Scientist: The target is the arginine/lysine/histidine/glutamine transport system substrate-binding and permease protein from Cyanobacteriota, possibly one domain of it: MIMLNLTRSAFLRSALLGLCTAGLLTACGGGGQDDNVWSVGTEPAFPPFESVGEGDELVGFDIDLMRAVAEKAGKTVEFQSLPFDGLIPALQGGSIDAAISGMTITEEREKTIDFSDPYFDAGLAIAVAEGTTDVTSLDDLEGKRIAVQIGTTGAEAAASVADAKVSTFDSAPLALQELANGNVDAVVNDAPVTLYAIATGNIPGITVVGELLTEENYGIALPQNSENLEAVNTGLAAIKADGTYDALYEKWFGTAPLAQ

The starting nanobody, numbered sequentially along its chain, is: ELQLVESGGGLVQAGGSLTVSCAASGFRIIFYVMGWSRQAPGKERELVAGIMYLGLTYYADTVKGRFTISRDNAKNTLYLQMNSLKPEDTAMYYCARGVNVFGRGLSEFGYWGQGTQVTVSG

Predicted starting complex, target first:
Amino acid sequence: MIMLNLTRSAFLRSALLGLCTAGLLTACGGGGQDDNVWSVGTEPAFPPFESVGEGDELVGFDIDLMRAVAEKAGKTVEFQSLPFDGLIPALQGGSIDAAISGMTITEEREKTIDFSDPYFDAGLAIAVAEGTTDVTSLDDLEGKRIAVQIGTTGAEAAASVADAKVSTFDSAPLALQELANGNVDAVVNDAPVTLYAIATGNIPGITVVGELLTEENYGIALPQNSENLEAVNTGLAAIKADGTYDALYEKWFGTAPLAQ
Amino acid sequence: ELQLVESGGGLVQAGGSLTVSCAASGFRIIFYVMGWSRQAPGKERELVAGIMYLGLTYYADTVKGRFTISRDNAKNTLYLQMNSLKPEDTAMYYCARGVNVFGRGLSEFGYWGQGTQVTVSG
């Protein structure tokens, strides 16, 4: 009686788990790698472009933009959270179809991957502790302690500084927190992220100094010769033309660009 | 050479509207704090409105809800739309650029235009 009841209960529970598992496998098996789905990598510690919101949902300007671009192409997006310095290898290895992560278009990166048309005006800035008076340019960081995010244009800029003591971190907020803690003298990072952290009060006691070190553009990264590049560019142009881009910009930055 | 050239001032009746413009050259306005200040006869210069790199704006209490700062990055031009004008808004209006990419006060501006006169008749 116990063996028969356990077998019957285990079989029903196994059948339920098997049906749920088979149902999941059947759904996945029916869609394997669906042509209508883009797998998109992002590093979600880069507010306001991408971060983890309530319920571990990915949120940000880049998240909304990529979904809107994909919709114009008849695609849906499945995001994959990756380290920033892992995004290009993932594109090259074919594990993601695209990456959107506040990624600066550079000649060096274009040697191994392709970019969409630019979608955002950016640039590097120097962050320091409030009250710092001896830093206004990259040259002023000679011999100083600099925090950067690994694999970024900020890390490249910091590496060019004579005798600087460069520390690398997995994310921009971690580098900025080191500055706020007094463990480094400066952070070199994208201005929009640093200014957002200051404006929201998320990292107190820091400020930006000097002019932008660079004028940079963000692009959506794709494997070289990707068949998706034209669809991405067409989708980006369409959302700029129909006012969707302006609405997303206003949502995340509190104003709309006046002209394109 | 960095230049800021204001235009669009004039005489307007109370309750009316006016837009003043600032053409910038020698730098791209998108990357800097830009602002408008004014100086009425016999008064000190006061900051009226500012716009930061990412488009975050701020206004003096005396103009909130009536004035709107904006920019056209392609034309490299800053604007101040002034609605519901009052005689107290009569002043010389000056365009300004911040010395750095971040700042929220009058002391953060180091580059000024020559100004454009706005006169509001009662």
């Amino acid at each position: 009686m116990i063996m028969l009841n356990l077998t019957r209960s285990a079989f029903l529970r196994s059948a339920l788990l098997g049906l749920c598992t088979a149902g999941l496998l059947t759904a996945c098996g029916g869609g394997g790698q669906d042509d209508n789905v883009w797998s998109v990598g992002t590093e979600p510690a880069f507010p306001p472009f991408e971060s983890v919101g309530e319920g571990d949902e990915l949120v940000g300007f880049d998240i909304d933009l990529m979904r809107a671009v994909a919709e114009k192409a008849g695609k849906t997006v499945e995001f994959q959270s990756l380290p920033f310095d892992g995004l290009i290898p993932a594109l090259q290895g074919g594990s993601i179809d695209a990456a959107i992560s506040g990624m600066t278009i550079t000649e060096e990166r274009e040697k191994t991957i392709d970019f969409s048309d630019p979608y955002f005006d950016a640039g590097l800035a120097i962050a320091v502790a409030e009250g710092t008076t001896d830093v206004t340019s990259l040259d002023d960081l000679e011999g100083k302690r600099i925090a950067v995010q690994i694999g970024t244009t900020g890390a490249e800029a910091a590496a060019s500084v004579a005798d600087a003591k460069v520390s690398t971190f997995d994310s921009a907020p971690l580098a900025l927190q080191e500055l706020a803690n007094g463990n480094v003298d400066a952070v070199v990072n994208d201005a929009p992220v640093t200014l957002y952290a200051i404006a929201t009060g998320n990292i107190p006691g820091i400020t930006v100094v000097g002019e932008l070190l660079t004028e940079e553009n963000y692009g959506i990264a794709l494997p070289q010769n990707s068949e998706n590049l034209e669809a991405v560019n067409t989708g980006l142009a369409a959302i700029k033309a129909d006012g969707t881009y302006d609405a997303l910009y206003e949502k995340w930055f509190g104003t709309a660009p006046l002209a394109q | 050479e960095l230049q800021l050239v204001e235009s669009g001032g004039g005489l307007v009746q109370a309750g009316g509207s006016l837009t003043v413009s600032c053409a910038a050259s020698g730098f791209r306005i998108i990357f800097y704090v830009m602002g408008w200040s004014r100086q009425a006869p016999g008064k000190e210069r006061e900051l009226v409105a500012g716009i930061m790199y990412l488009g975050l704006t701020y206004y003096a209490d005396t103009v909130k809800g009536r004035f709107t700062i904006s920019r056209d990055n392609a034309k490299n031009t800053l604007y101040l739309q002034m609605n519901s004008l009052k005689p107290e808004d009569t002043a010389m209006y000056y365009c300004a650029r911040g010395v750095n990419v971040f700042g929220r006060g009058l002391s953060e501006f180091g580059y000024w235009g020559q100004g454009t006169q706005v006169t509001v008749s009662g």

Colleague: All structures and binding outcomes here are predictions, with no measurements behind them.

Scientist: The starting design has no reliable placement on the target, so its contacts are unknown. Does R28K/Y53V/V101Q, one mutation per CDR, disrupt association?

Colleague: Yes, predicted association is weaker. This candidate also fails to settle, so no contacts explain why. The start stays.

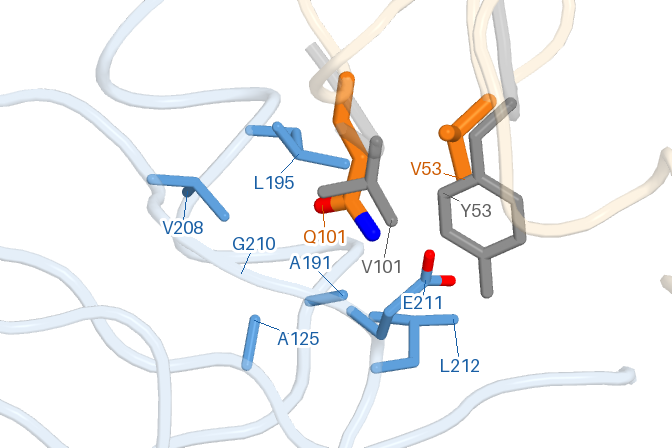
Y53V and V101Q near target L195, V208 and L212, with old side chains gray, new ones orange and target residues blue. Here and below, any dashes link polar atoms that lie close in one sampled model; only those that persist from model to model count as bonds in the text.

Scientist: Does F31W, enlarging a CDR1 ring, reduce binding?

Colleague: Yes, it reduces predicted binding and is dropped. Placement remains uncertain, and so does the reason.

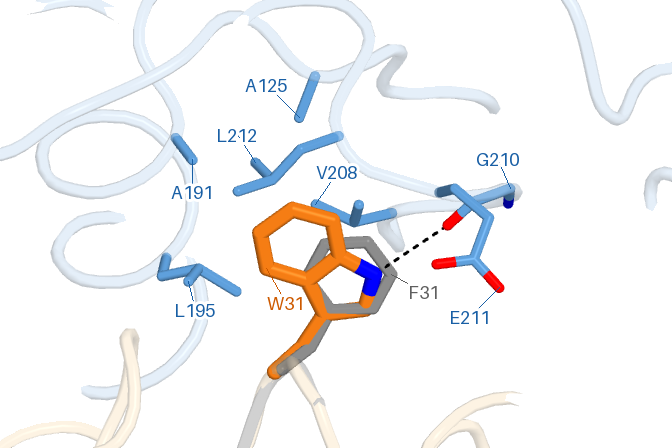
F31W near target L195, V208 and L212, with the old binder laid onto the new pose.

Scientist: Is the effect of R28N/Y32R/Y53V, in CDR1 and CDR2, positive, negative or null?

Colleague: Negative for computed affinity, again without a dependable interface to interpret. The start remains the best design so far.

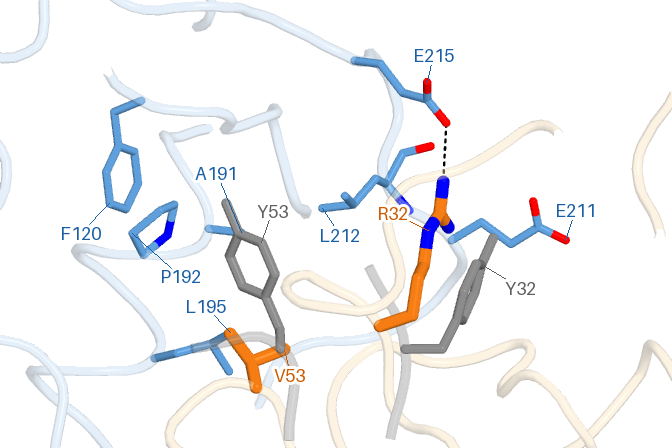
Y53V and Y32R near target F120, P192, E211 and E215.

Scientist: Does R97G, removing a positive charge from CDR3, loosen the binder's hold?

Colleague: Yes, the modelled hold is reduced, with no settled pose to show why. R97 stays.

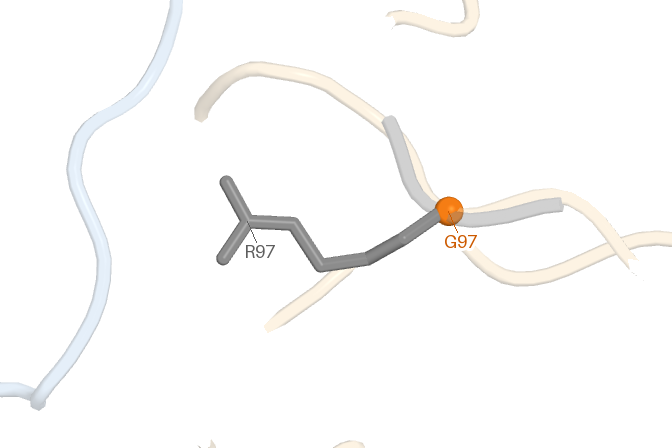
R97G, with the old binder laid onto the new pose and no target residue close enough to draw.

Scientist: Can I order N100T/V101L/F102N, all in CDR3, without worrying about losing binding?

Colleague: Yes, predicted binding improves greatly, making this the best design so far. The binder now docks clearly. Its L101 rests against target V208 and L212, T100 grazes target G210 and E211, and N102 has no consistent partner. Leucine's longer hydrophobic side chain plausibly suits that nonpolar patch, but the three mutations share the credit.

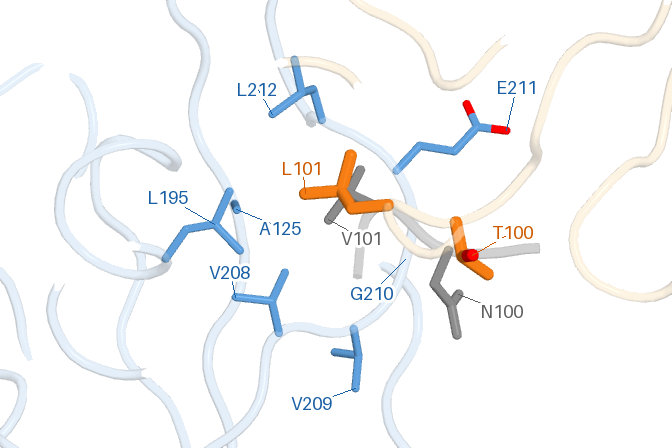
V101L and N100T near target V208, G210, E211 and L212.

Scientist: In that design, CDR3's V99 only brushes target G210 and E211. Does V99R disrupt association?

Colleague: No, predicted association is about the same, and the mutation is not kept. Arginine brushes the same pair without forming a salt bridge to the glutamate. Changes elsewhere may cancel out: binder Y32, for example, gains packing against target E211 but loses its hydrogen bond to target E215.

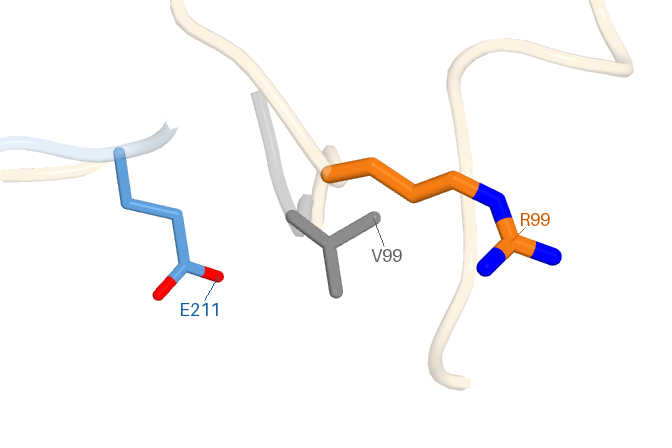
V99R beside target E211.

Scientist: Binder R28 skims target D121, E215 and N217, R97 forms a salt bridge with target E211, and V99 makes only glancing contact. Does R28K/R97Y/V99K reduce binding?

Colleague: Yes, predicted binding falls sharply, so it is discarded. The binder no longer docks reliably. Tyrosine cannot supply the charge for that bridge, a likely cause, though not an isolated one.

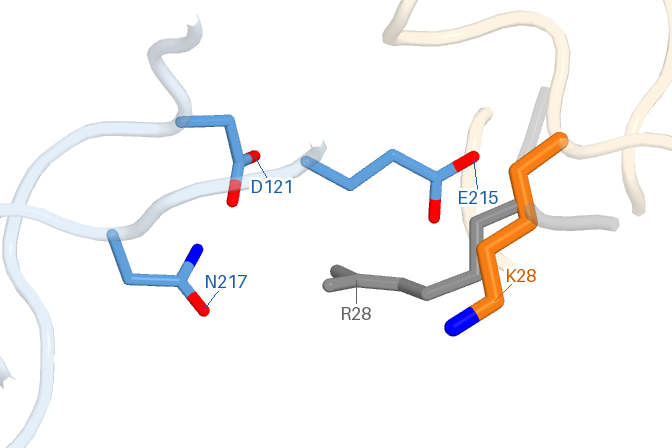
R28K near target D121, E215 and N217.

Scientist: CDR2's Y53 lies against target A122, P192 and L212 and hydrogen-bonds to the backbone of target D121. Is the effect of Y53F positive, negative or null?

Colleague: Positive for predicted affinity, giving a new best design so far. F53 loses the hydrogen bond, keeps the packing and adds target A191, while binder L54 gains target F253. Binder Y32 and R104 lose hydrogen bonds, and binder L56 leaves target A259. Since only a hydroxyl is removed, this largely nonpolar site seems to prefer a plain ring.

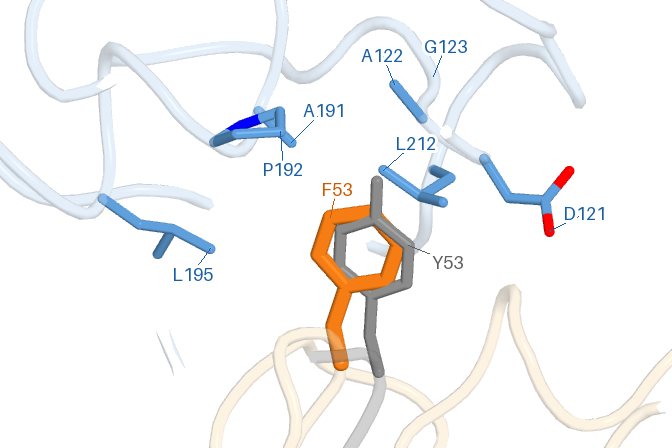
Y53F among target D121, A122, A191, P192 and L212.

Scientist: In CDR3, V99 and T100 graze the target around G210, and L106 has no lasting contact. Does V99R/T100N/L106F weaken the hold?

Colleague: Yes, the computed hold is weaker, and it is set aside. Binder N100 settles against target G210, R99 brushes target E211, and F106 stays free. The pose shifts: binder R28 gains a salt bridge to target D121 and I30 moves to target Y249 and F253, but binder F31 and F53 each lose packing. That rearrangement may be the cost.

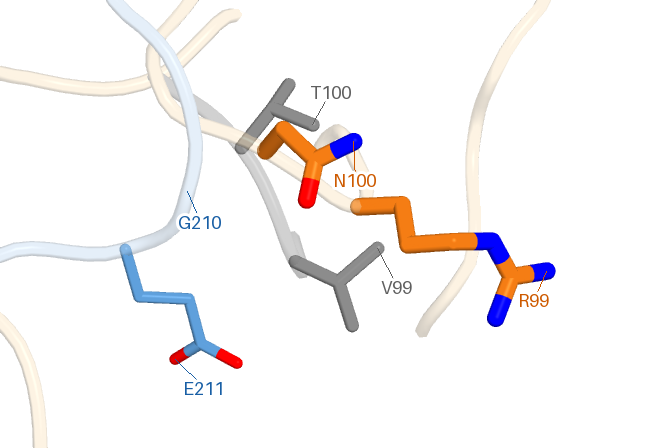
V99R and T100N beside target G210 and E211.

Scientist: Binder I30 leans on target D121, while binder R97 pairs with target E211, which binder Y111 just reaches. Can I order I30F/R97I/Y111D without risking binding?

Colleague: No, binding is expected to drop steeply, so the Y53F design stands. No clear pose survives. Removing a positive charge and adding a negative one near the glutamate could both hurt.

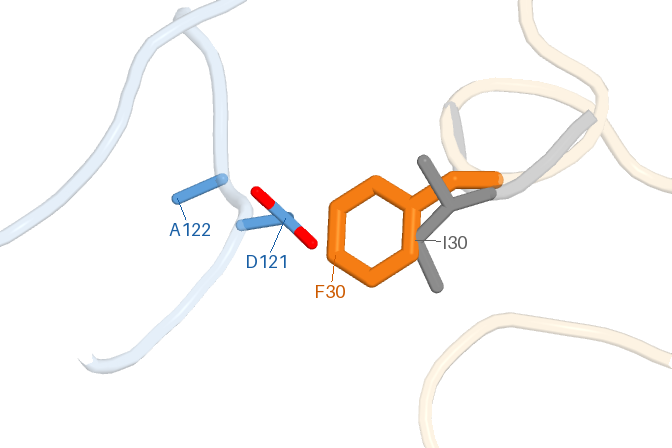
I30F near target D121 and A122, with the variant laid onto the earlier pose.

Scientist: Beside F53 in its nonpolar site, binder L54 contacts target F120, P192 and F253, and its backbone hydrogen-bonds to target Y249. Does F53E/L54Y/R97K, which also replaces the bridging arginine, disrupt association?

Colleague: Yes, predicted association suffers badly, and it is rejected. In a different pose, binder E53 hydrogen-bonds to target Y249, and Y54 gains hydrogen bonds and broad packing that includes target L195, Y196 and F253. Binder K97 finds no stable partner despite its charge. The new contacts apparently cannot repay the lost ring packing and salt bridge.

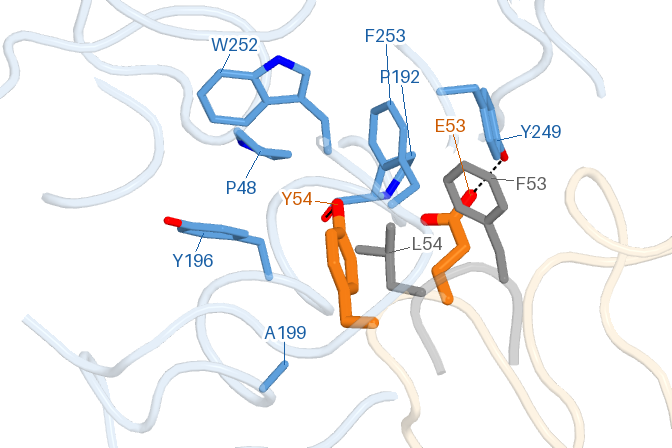
L54Y and F53E near target P192, Y196, Y249 and F253, with the old binder laid onto the new pose.

Scientist: Binder I30 meets target D121, Y32 skims target E211 and E215, and L54 occupies the patch around target F120. Does I30R/Y32G/L54K reduce binding?

Colleague: Yes, modelled binding is far lower, so nothing carries forward. Docking becomes uncertain. Putting a charged lysine among nonpolar rings is one plausible cause.

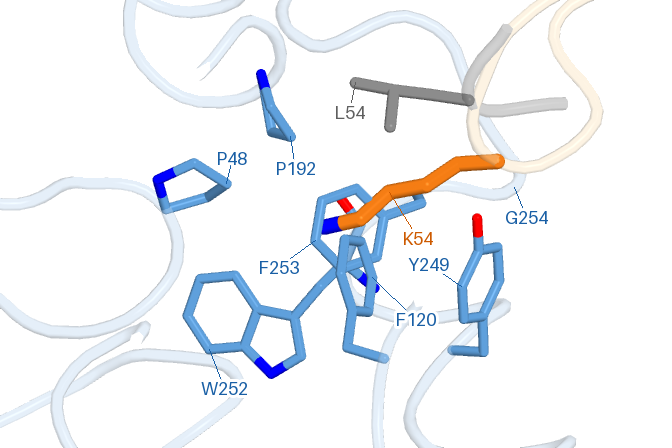
L54K near target F120, P192, Y249 and F253, with the variant laid onto the earlier pose.

Scientist: CDR2's L56 rests on target G254 and T255. Is I30H/L56N/R97N, which also alters the partners of target D121 and E211, positive, negative or null?

Colleague: Strongly negative for predicted affinity, and it is dropped. There is no trustworthy pose. Every candidate replacing binder R97 has fared worse, which suggests the salt bridge matters, although the other mutations may contribute.

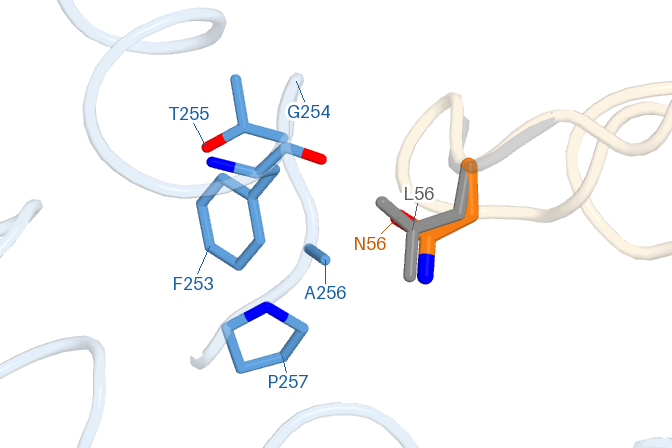
L56N near target G254 and T255, with the variant laid onto the earlier pose.

Scientist: Binder F31 lies across target D121, A122, L212 and E215, L54 sits in its hydrophobic patch, and G98 grazes target E211. Does F31N/L54M/G98K loosen the hold?

Colleague: Yes, the predicted hold is much looser, so all three original residues stay. The binder loses its defined placement. Small, polar asparagine probably cannot replace the ring's broad contact, but its effect is not separated from the others.

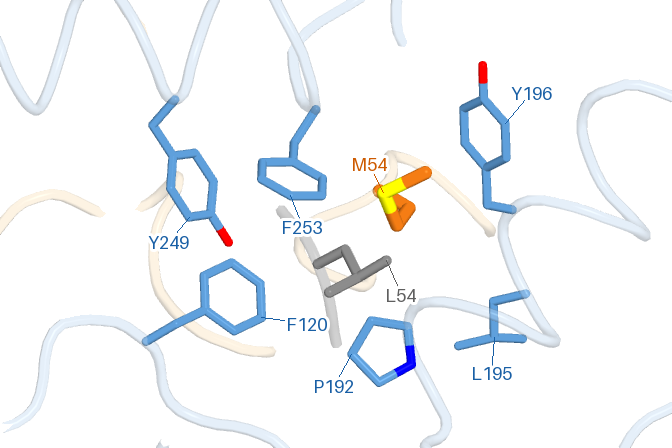
L54M among target F120, P192, L195, Y249 and F253.

Scientist: Can I safely order I30T/Y32L/L54N, again changing the binder residues beside target D121, E211 and F120?

Colleague: No, computed binding drops heavily, and the best design so far is unchanged. No convincing pose emerges. As with lysine, a polar residue at binder position 54 may suit the nonpolar surface poorly, though both candidates also alter CDR1.

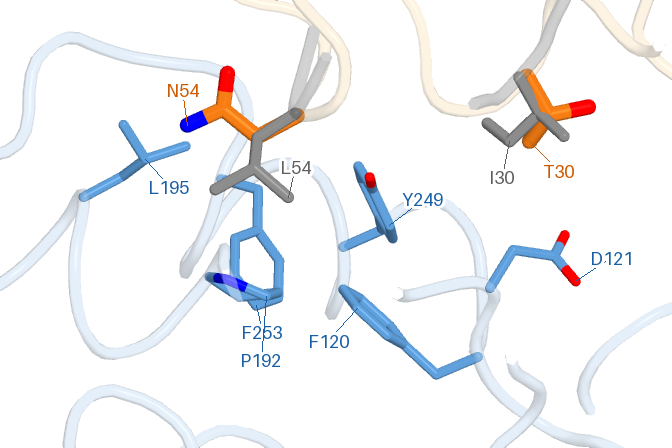
L54N and I30T near target F120, D121, P192 and F253, with the variant laid onto the earlier pose.

Scientist: CDR3's E108 makes no regular contact with the target. Does E108D disrupt association?

Colleague: No, modelled association is essentially unaffected, and it is not adopted. Aspartate also stays off the target, so shortening the side chain while keeping its charge probably matters little.

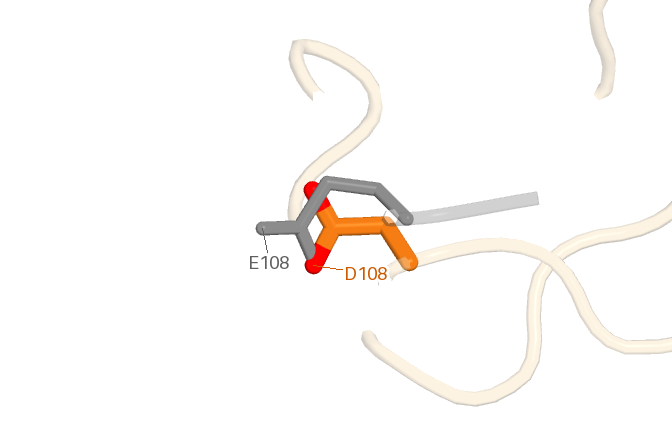
E108D, with no target residue close enough to draw.

Scientist: Binder L56 contacts target G254 and T255, while binder V99 and T100 skim the region of target G210. Does L56G/V99R/T100N reduce binding?

Colleague: No, it increases predicted binding, and all three mutations are kept. Binder G56 just reaches target L258, R99 brushes target G210 and E211, and N100 presses against target G210. Binder L54 adds target L195 and L258. V99R/T100N fares worse when paired with L106F, so L56G may help by letting L54 nestle closer, but it is never tested alone.

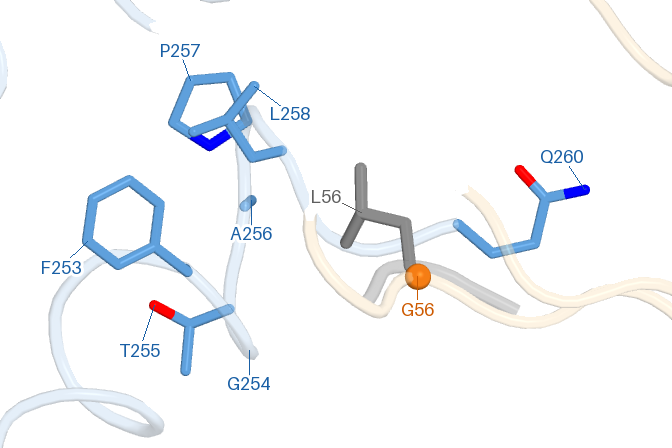
L56G near target G254, T255 and L258.

Scientist: Which design is best overall?

Colleague: That one, carrying Y53F/L56G/V99R/V101L/F102N, with position 100 back to asparagine. It has a confidently modelled interface and is predicted to bind far better than the start: ELQLVESGGGLVQAGGSLTVSCAASGFRIIFYVMGWSRQAPGKERELVAGIMFLGGTYYADTVKGRFTISRDNAKNTLYLQMNSLKPEDTAMYYCARGRNLNGRGLSEFGYWGQGTQVTVSG

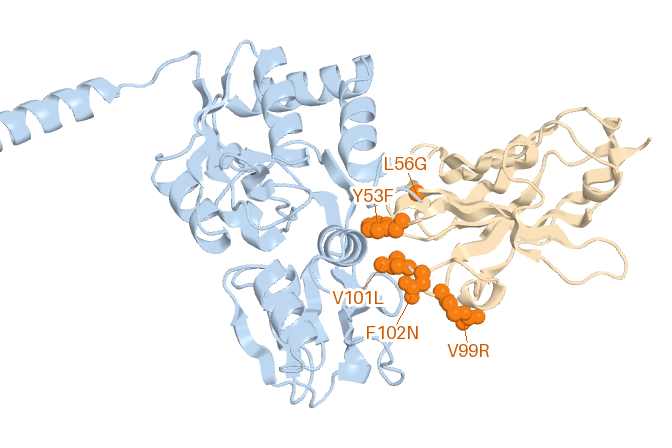
The final complex, with the target pale blue, the binder pale orange and side chains differing from the start as orange spheres.

Scientist: What does this target want from a binder?

Colleague: The predictions favor hydrophobic packing from all three CDRs. Binder I30 and aromatic F31 cover the area around target D121, and a plain ring at binder 53 meets target A122, A191, P192 and L212. Leucine at binder 54 fits target F120, P192, L195, F253 and L258, and leucine at 101 fits target V208 and L212.

They also favor arginine at binder 97, paired with target E211. Hydrogen bonds join the backbones of binder L54 and L101 to target Y249 and G210, binder N102 to the backbone of target V208, and binder R104 to target Q260. Binder positions 99 and 108 tolerate the single changes tried, and 56 can do without a side chain. The predictions argue against replacing R97 or putting polar or charged residues at binder 31, 53 and 54, though that evidence comes mostly from combined mutations.